The target was an EscE/YscE/SsaE family type III secretion system needle protein co-chaperone from Endozoicomonas.

Target sequence: MKDQNTDNEKIHLSDLEDRLILDTQGELREEVLKELVEEAFRLKTARDKGLSPDEFETNDRMITALMAAAEVVDKTWNTHHKKH

Starting minibinder: GFDKEKFKEIVREDVKIVAKFLGEEEKAEEIYKLFEEVELEEFFEEVKGVDIDKVLTGIKAIIFLGFLFPLSKKDIKNLLKTLKDILKEEKEQ

Co-folded model of the target and the binder:
Amino acid sequence: MKDQNTDNEKIHLSDLEDRLILDTQGELREEVLKELVEEAFRLKTARDKGLSPDEFETNDRMITALMAAAEVVDKTWNTHHKKH
Amino acid sequence: GFDKEKFKEIVREDVKIVAKFLGEEEKAEEIYKLFEEVELEEFFEEVKGVDIDKVLTGIKAIIFLGFLFPLSKKDIKNLLKTLKDILKEEKEQ
Repeated sequence: MKDQNTDNEKIHLSDLEDRLILDTQGELREEVLKELVEEAFRLKTARDKGLSPDEFETNDRMITALMAAAEVVDKTWNTHHKKH
Repeated sequence: GFDKEKFKEIVREDVKIVAKFLGEEEKAEEIYKLFEEVELEEFFEEVKGVDIDKVLTGIKAIIFLGFLFPLSKKDIKNLLKTLKDILKEEKEQ
């Protein structure tokens, strides 16, 4: 399928979960996890440069949420690809 | 106490916070609408008894996914189901 997103009825064919179901080798899973980890590293770096107390707390909650996002993606993948 | 309307408000605020953090404020309303059309009340009732901080962290996680990747309403529903499973698994241990 090489169309550039012009199909007026296919909006749901590219859903993340559907793509993770087709991802038998785990390559999409690893790419998604990599992006989440990279964002978390940016947050850790920003924290090391000095933040106000409110900014520190918000930064910490965002890092925790990114790690939770990785867990959700990994669970979704495993639900469809775990060994029997 | 903590109720369904306060939960919806927290989700709305978390969308704004994540949007500002990512520099994507123009998308905040679009992302929030994905959550408004899913049944957050049913999700909230299903995770009663779970540590509320873990529930809210998981919600923020799904919000992040919505900003970082093109997600549909179907994706949000499915991610909420997966989050529920994770949270209940941890509770039972």

All structures and binding effects described here were computed rather than measured.

## Mutant 1: K74T

Grafting K74T onto the starting design loosened its predicted grip. Binder K74, on helix 5, had formed a salt bridge with target D18. The short, neutral threonine made no lasting contact, so losing the charge pair probably explained the drop. The starting design remained the incumbent.

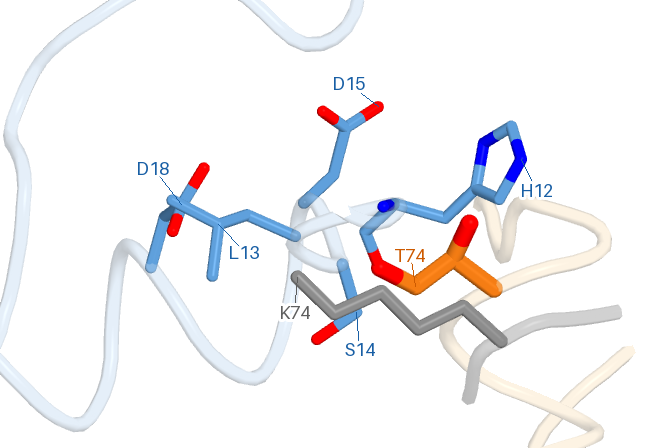
K74T near target D15 and D18, with the old side chain gray, the new one orange and target residues blue. Throughout, dashed lines are the polar contacts of just the one model drawn; only those that persist from model to model count as bonds in the text.

## Mutant 2: L65V, L71F, K74E

When L65V, L71F and K74E went in together, predicted affinity fell sharply. Binder L65, on helix 4, had nestled against target L36, A69 and V73, and loop residue L71 against target L16. No reliable complex emerged, and no single substitution could be blamed, although K74E reversed the charge that had paired with target D18.

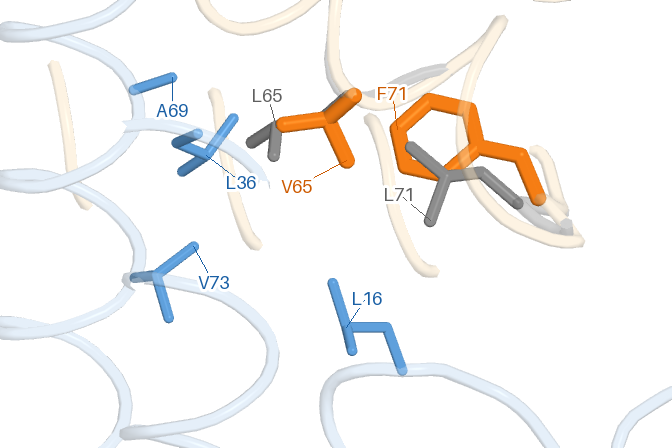
L65V and L71F overlaid on the earlier pose, with target L16, L36, A69 and V73.

## Mutant 3: F64V, L65V, K74L

Taking on F64V, L65V and K74L brought a large loss of predicted binding. Binder F64 had covered target M62, A65 and L66. Shrinking both it and L65 plausibly hollowed out the hydrophobic center, while leucine at 74 could form no salt bridge. The mutant's placement was too uncertain to check this.

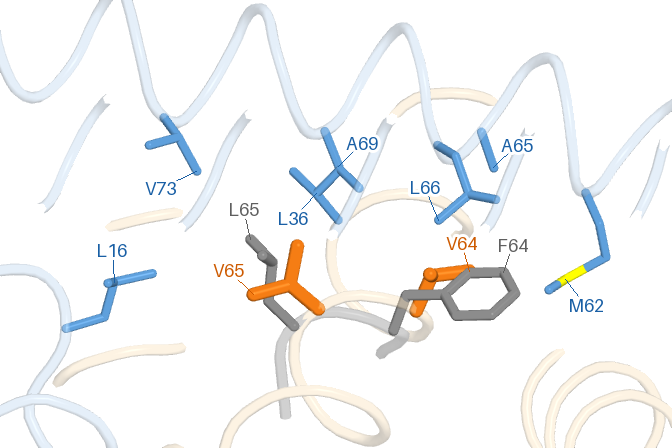
F64V and L65V with target L36, M62, L66 and V73.

## Mutant 4: K60L

As a result of K60L, predicted affinity was gained, and this mutant became the incumbent. On helix 4, the lysine had lain against target M62 and A65; leucine lay against R61 and A65. Binder D14 gained a salt bridge with target R61, while binder I17 reached T58, A61 reached A65, and V18 left M62. Leucine probably suited the site by supplying a nonpolar surface without a positive charge near the target's arginine.

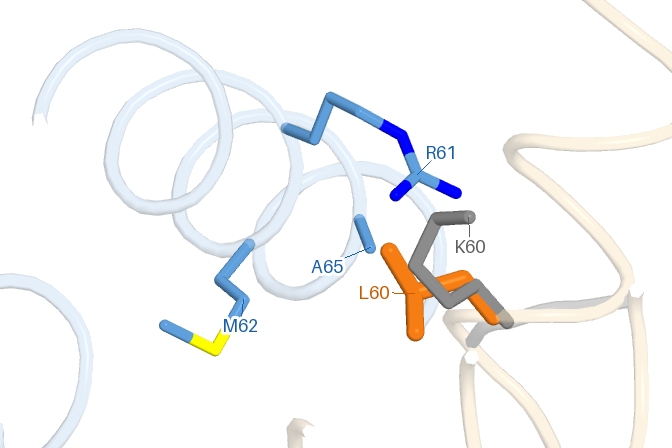
K60L with target R61, M62 and A65.

## Mutant 5: I17N

Grafting I17N onto the incumbent left its modelled grip about the same. Isoleucine and asparagine both touched target T58 from helix 1, suggesting that this position tolerated a polar side chain. The substitution was not kept.

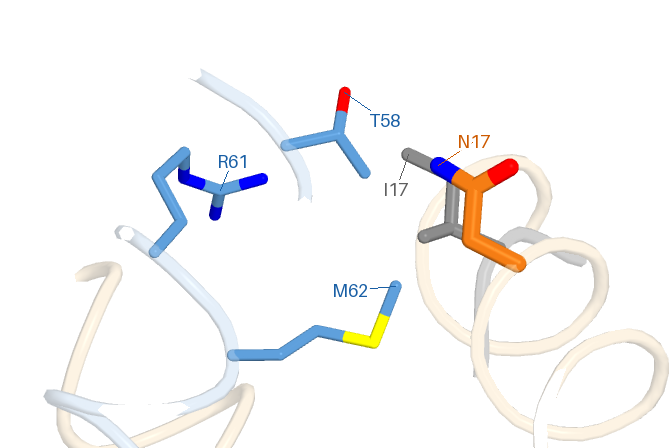
I17N with target T58, R61 and M62.

## Mutant 6: N78W

When N78W was put into helix 5, predicted affinity held. Asparagine had rested against target E17. Tryptophan kept that contact, added a hydrogen bond to E17 and reached target T76, while binder K74 paired with target D15. The extra contacts brought no clear benefit, and the incumbent stayed.

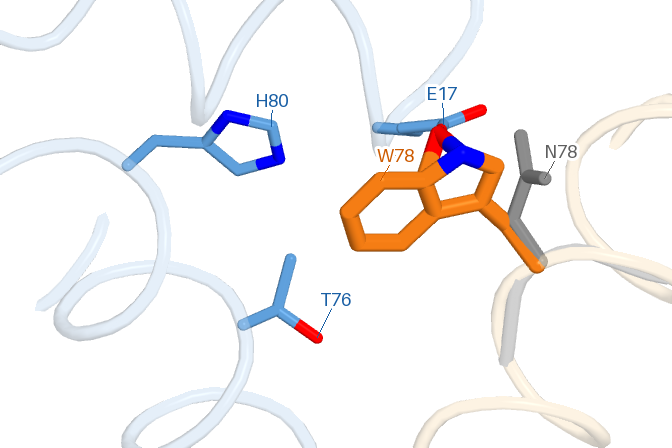
N78W with target E17, T76 and H80.

## Mutant 7: L60I, N78E, T82I

With L60I, N78E and T82I, the result was a steep loss of computed binding. Binder I60 retained target R61 and A65 and added M62. However, binder E78 put a negative charge beside target E17, and I82 still touched target V72, K75 and T76 but lacked threonine's hydrogen bond to T76. Repulsion and the missing bond may both have contributed.

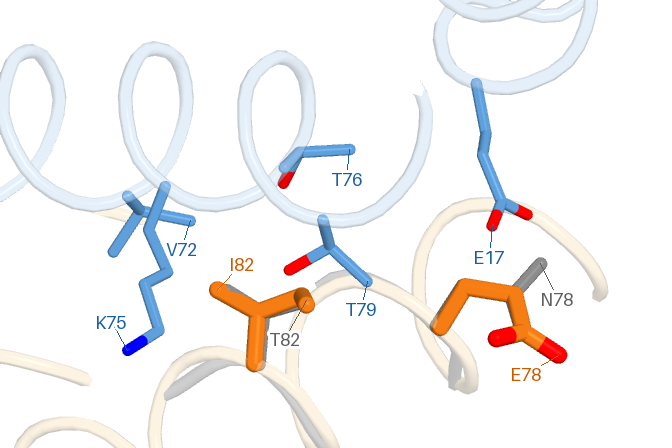
T82I and N78E with target E17, V72, K75 and T76.

## Mutant 8: A61Y

A61Y cost much of the predicted affinity. Binder A61, on helix 4, had fitted against target A65, A68 and A69. Alanine-rich faces let helices approach closely, so tyrosine probably had no room, which would explain why no dependable binding arrangement was found.

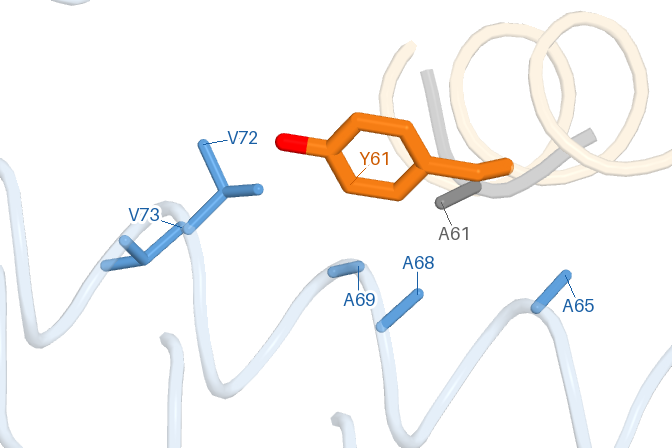
A61Y with target A65, A68 and A69.

## Mutant 9: L60I, D75E, T82I

Grafting L60I, D75E and T82I onto the incumbent weakened its predicted hold. Binder I60 traded target R61 for M62, and the salt bridge from binder D14 to R61 disappeared. On helix 5, E75 kept aspartate's hydrogen bonds to the backbone of target L16 and E17, but stopped packing against L16 and still faced the like charge of target D15. Binder I82 again lacked the bond to target T76. Their separate costs remained unknown.

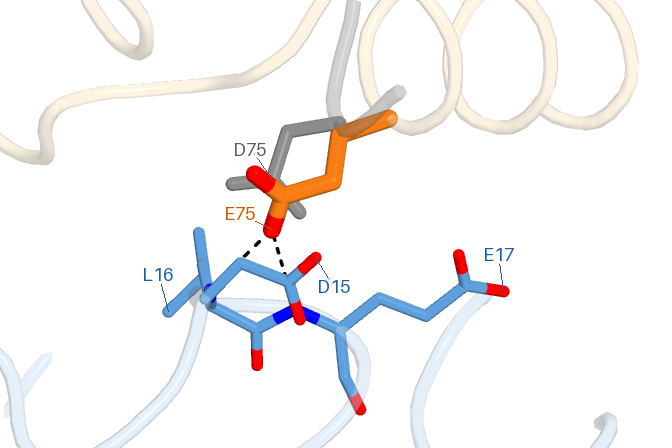
D75E with target D15, L16 and E17.

## Mutant 10: I86E

When I86E entered helix 5, predicted affinity fell steeply. Isoleucine had lain across target E71, V72 and K75; glutamate offered only a salt bridge to K75. Farther away, binder L65 lost target V73 and binder L71 lost target L16. A charge pair was apparently a poor exchange for nonpolar packing.

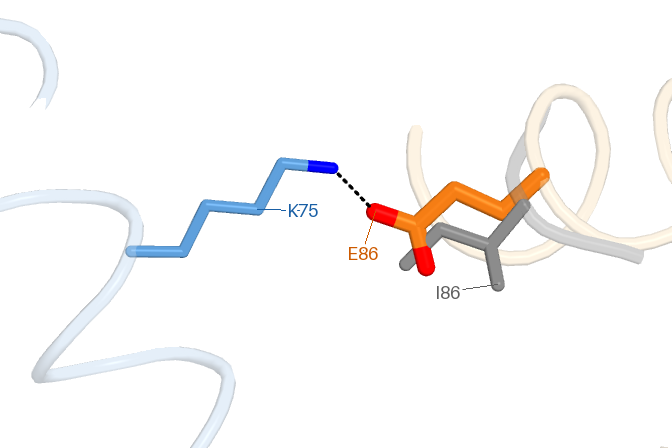
I86E beside target K75, with the old binder overlaid on the new pose.

## Mutant 11: S72E

Taking on S72E reduced modelled binding. This loop serine had hydrogen-bonded to target D15. Glutamate touched target S14 instead and brought its negative charge near D15, while binder D75 lost its bond to the backbone of target E17. New loop contacts with target L13 apparently could not offset replacing a hydrogen bond with repulsion.

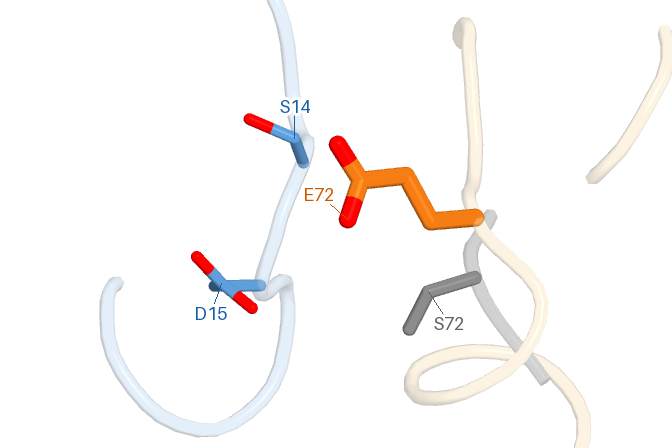
S72E with target S14 and D15.

## Mutant 12: I86N

As a result of I86N, a great deal of predicted affinity was lost. Asparagine hydrogen-bonded to target K75 but gave up isoleucine's packing, and binder T82 lost its contact with target K75 and its bond to T76. Since a neutral polar residue also fared badly, lost hydrophobic coverage seemed a likelier cause than charge alone.

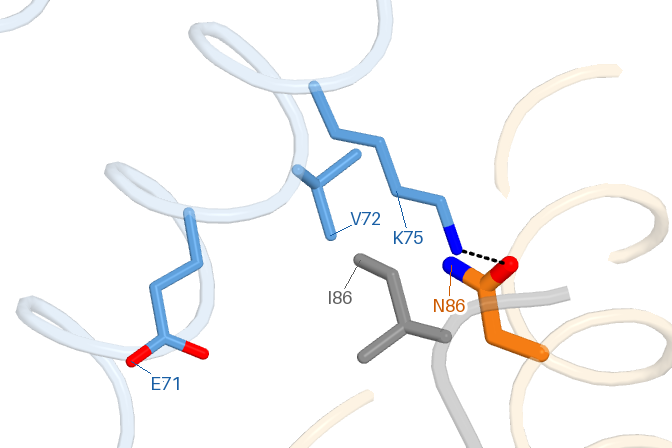
I86N with target E71, V72 and K75.

## Mutant 13: D14E, F21W, I86D

Grafting D14E, F21W and I86D onto the incumbent loosened its computed grip. Binder E14 preserved the salt bridge with target R61. Also on helix 1, W21 kept phenylalanine's contacts with target L43 and M62, reached R42 and A46, and hydrogen-bonded to E39. Binder D86 exchanged packing for a salt bridge with target K75. The loss was milder than with I86E or I86N, so tryptophan may have compensated, but it was never tested alone.

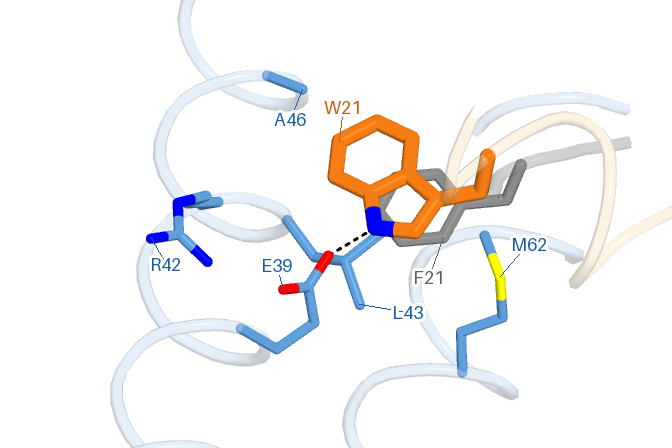
F21W with target E39, R42, L43, A46 and M62.

## Mutant 14: L22I, A61S, F69Y

When L22I, A61S and F69Y were introduced, predicted affinity held roughly steady. Binder position 22 only grazed target E39 either way. Serine at 61 kept the contacts with target A65, A68 and A69, consistent with a need for small size. In the loop, Y69 retained target V32 but lost E35. None was carried forward.

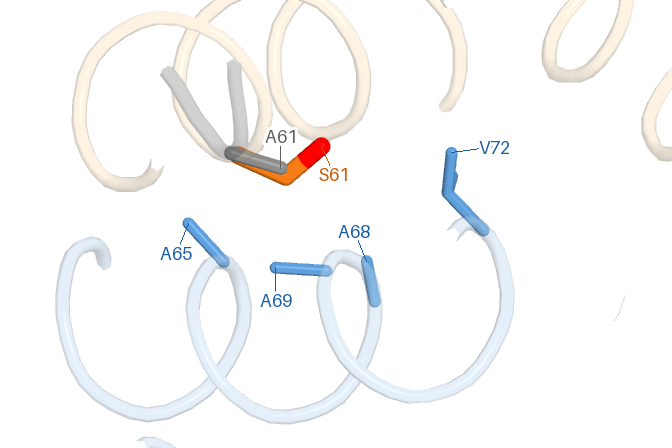
A61S with target A65, A68 and A69.

## Mutant 15: D14F, T57S, F64A

With D14F, T57S and F64A came a severe loss of predicted binding. The replaced binder residues had paired with target R61, touched T64 and A65, and covered M62 and L66, respectively. Removing the charge and trimming helix 4 may both have hurt, but there was no trustworthy complex to inspect.

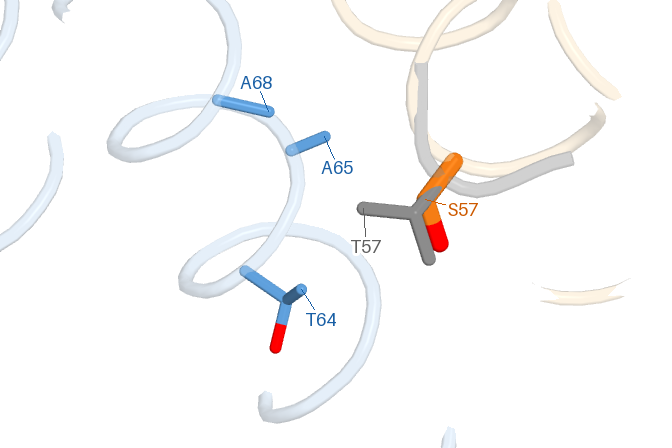
T57S with target T64, A65 and A68.

## Mutant 16: D75R

As a result of D75R, predicted affinity was lost. Arginine removed the repulsion with target D15 and formed salt bridges with target E9 and D18, while the backbone of binder P70 and S72 bonded to target L16 and D15. Yet aspartate's bonds to the target backbone vanished, and binder T82 lost target V72 and its bond to T76. The long side chain may have disturbed the seating of helix 5.

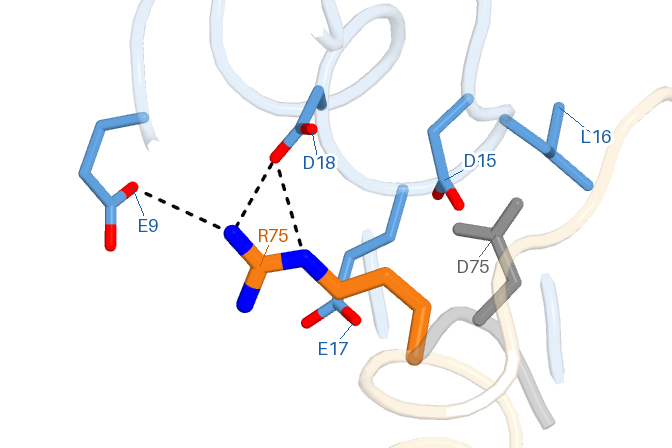
D75R with target E9, D15, L16, E17 and D18.

## Mutant 17: D75S, N78S, L79F

Grafting D75S, N78S and L79F onto the incumbent improved its predicted grip, and all three were kept. Binder S75 hydrogen-bonded to target D15 and E17 without aspartate's repulsion, and S78 bonded to E17, which asparagine had only touched. Where binder L79 had merely brushed target V72 and T76, phenylalanine packed against both, plus L16 and E17. The loop backbone bonds seen with D75R also appeared. Small neutral donors beside a larger hydrophobe plausibly suited this partly acidic, partly nonpolar surface, though no substitution was isolated.

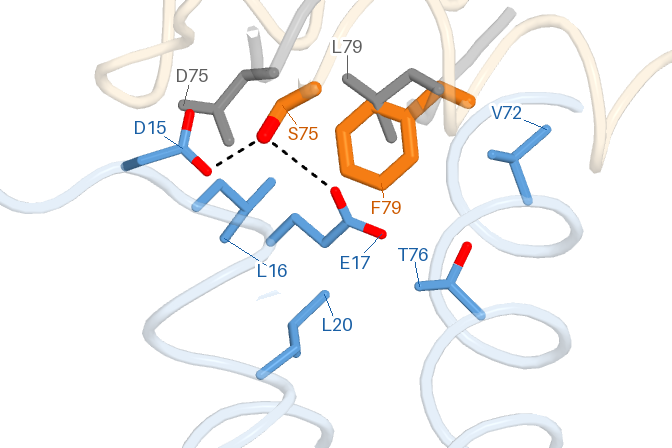
D75S and L79F with target D15, L16, E17, V72 and T76.

## What the predictions favored

The best design carried K60L, D75S, N78S and L79F, and was predicted to bind far better than the start, with a confidently modelled interface.

Final sequence: GFDKEKFKEIVREDVKIVAKFLGEEEKAEEIYKLFEEVELEEFFEEVKGVDIDKVLTGILAIIFLGFLFPLSKKSIKSFLKTLKDILKEEKEQ

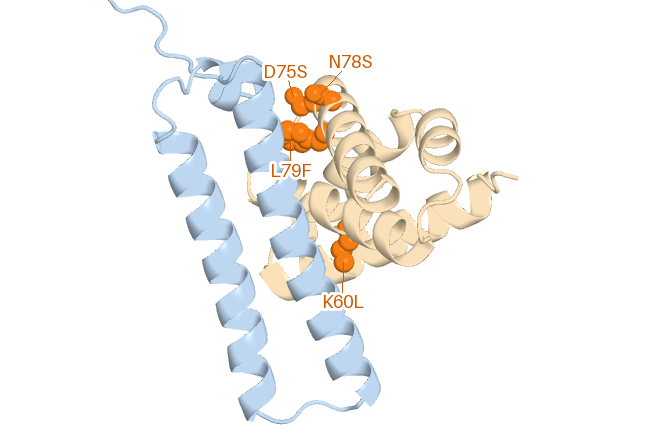
The final complex, with the target pale blue, the binder pale orange and side chains that differ from the start as orange spheres.

The predictions favored a hydrophobic center on binder helix 4: leucine at 60 beside target R61, a small residue at 61 against the target's alanines, and large nonpolar side chains at 64 and 65, although these were only shrunk in combinations. On helix 1, binder D14 paired with target R61, and F21 covered target L43 and M62.

Along helix 5, the favored design had phenylalanine at 79, threonine at 82 bonding to target T76, and isoleucine at 86 over target V72. Near target D15 and E17, it used small neutral hydrogen-bond donors at binder 72, 75 and 78. Lysine at 74 was preferred to threonine, though its salt bridge was absent from the final model.

The predictions disfavored bulk at binder 61, polar residues at 86, arginine at 75, and added negative charge facing the target's acidic stretch. New salt bridges did not make up for lost packing.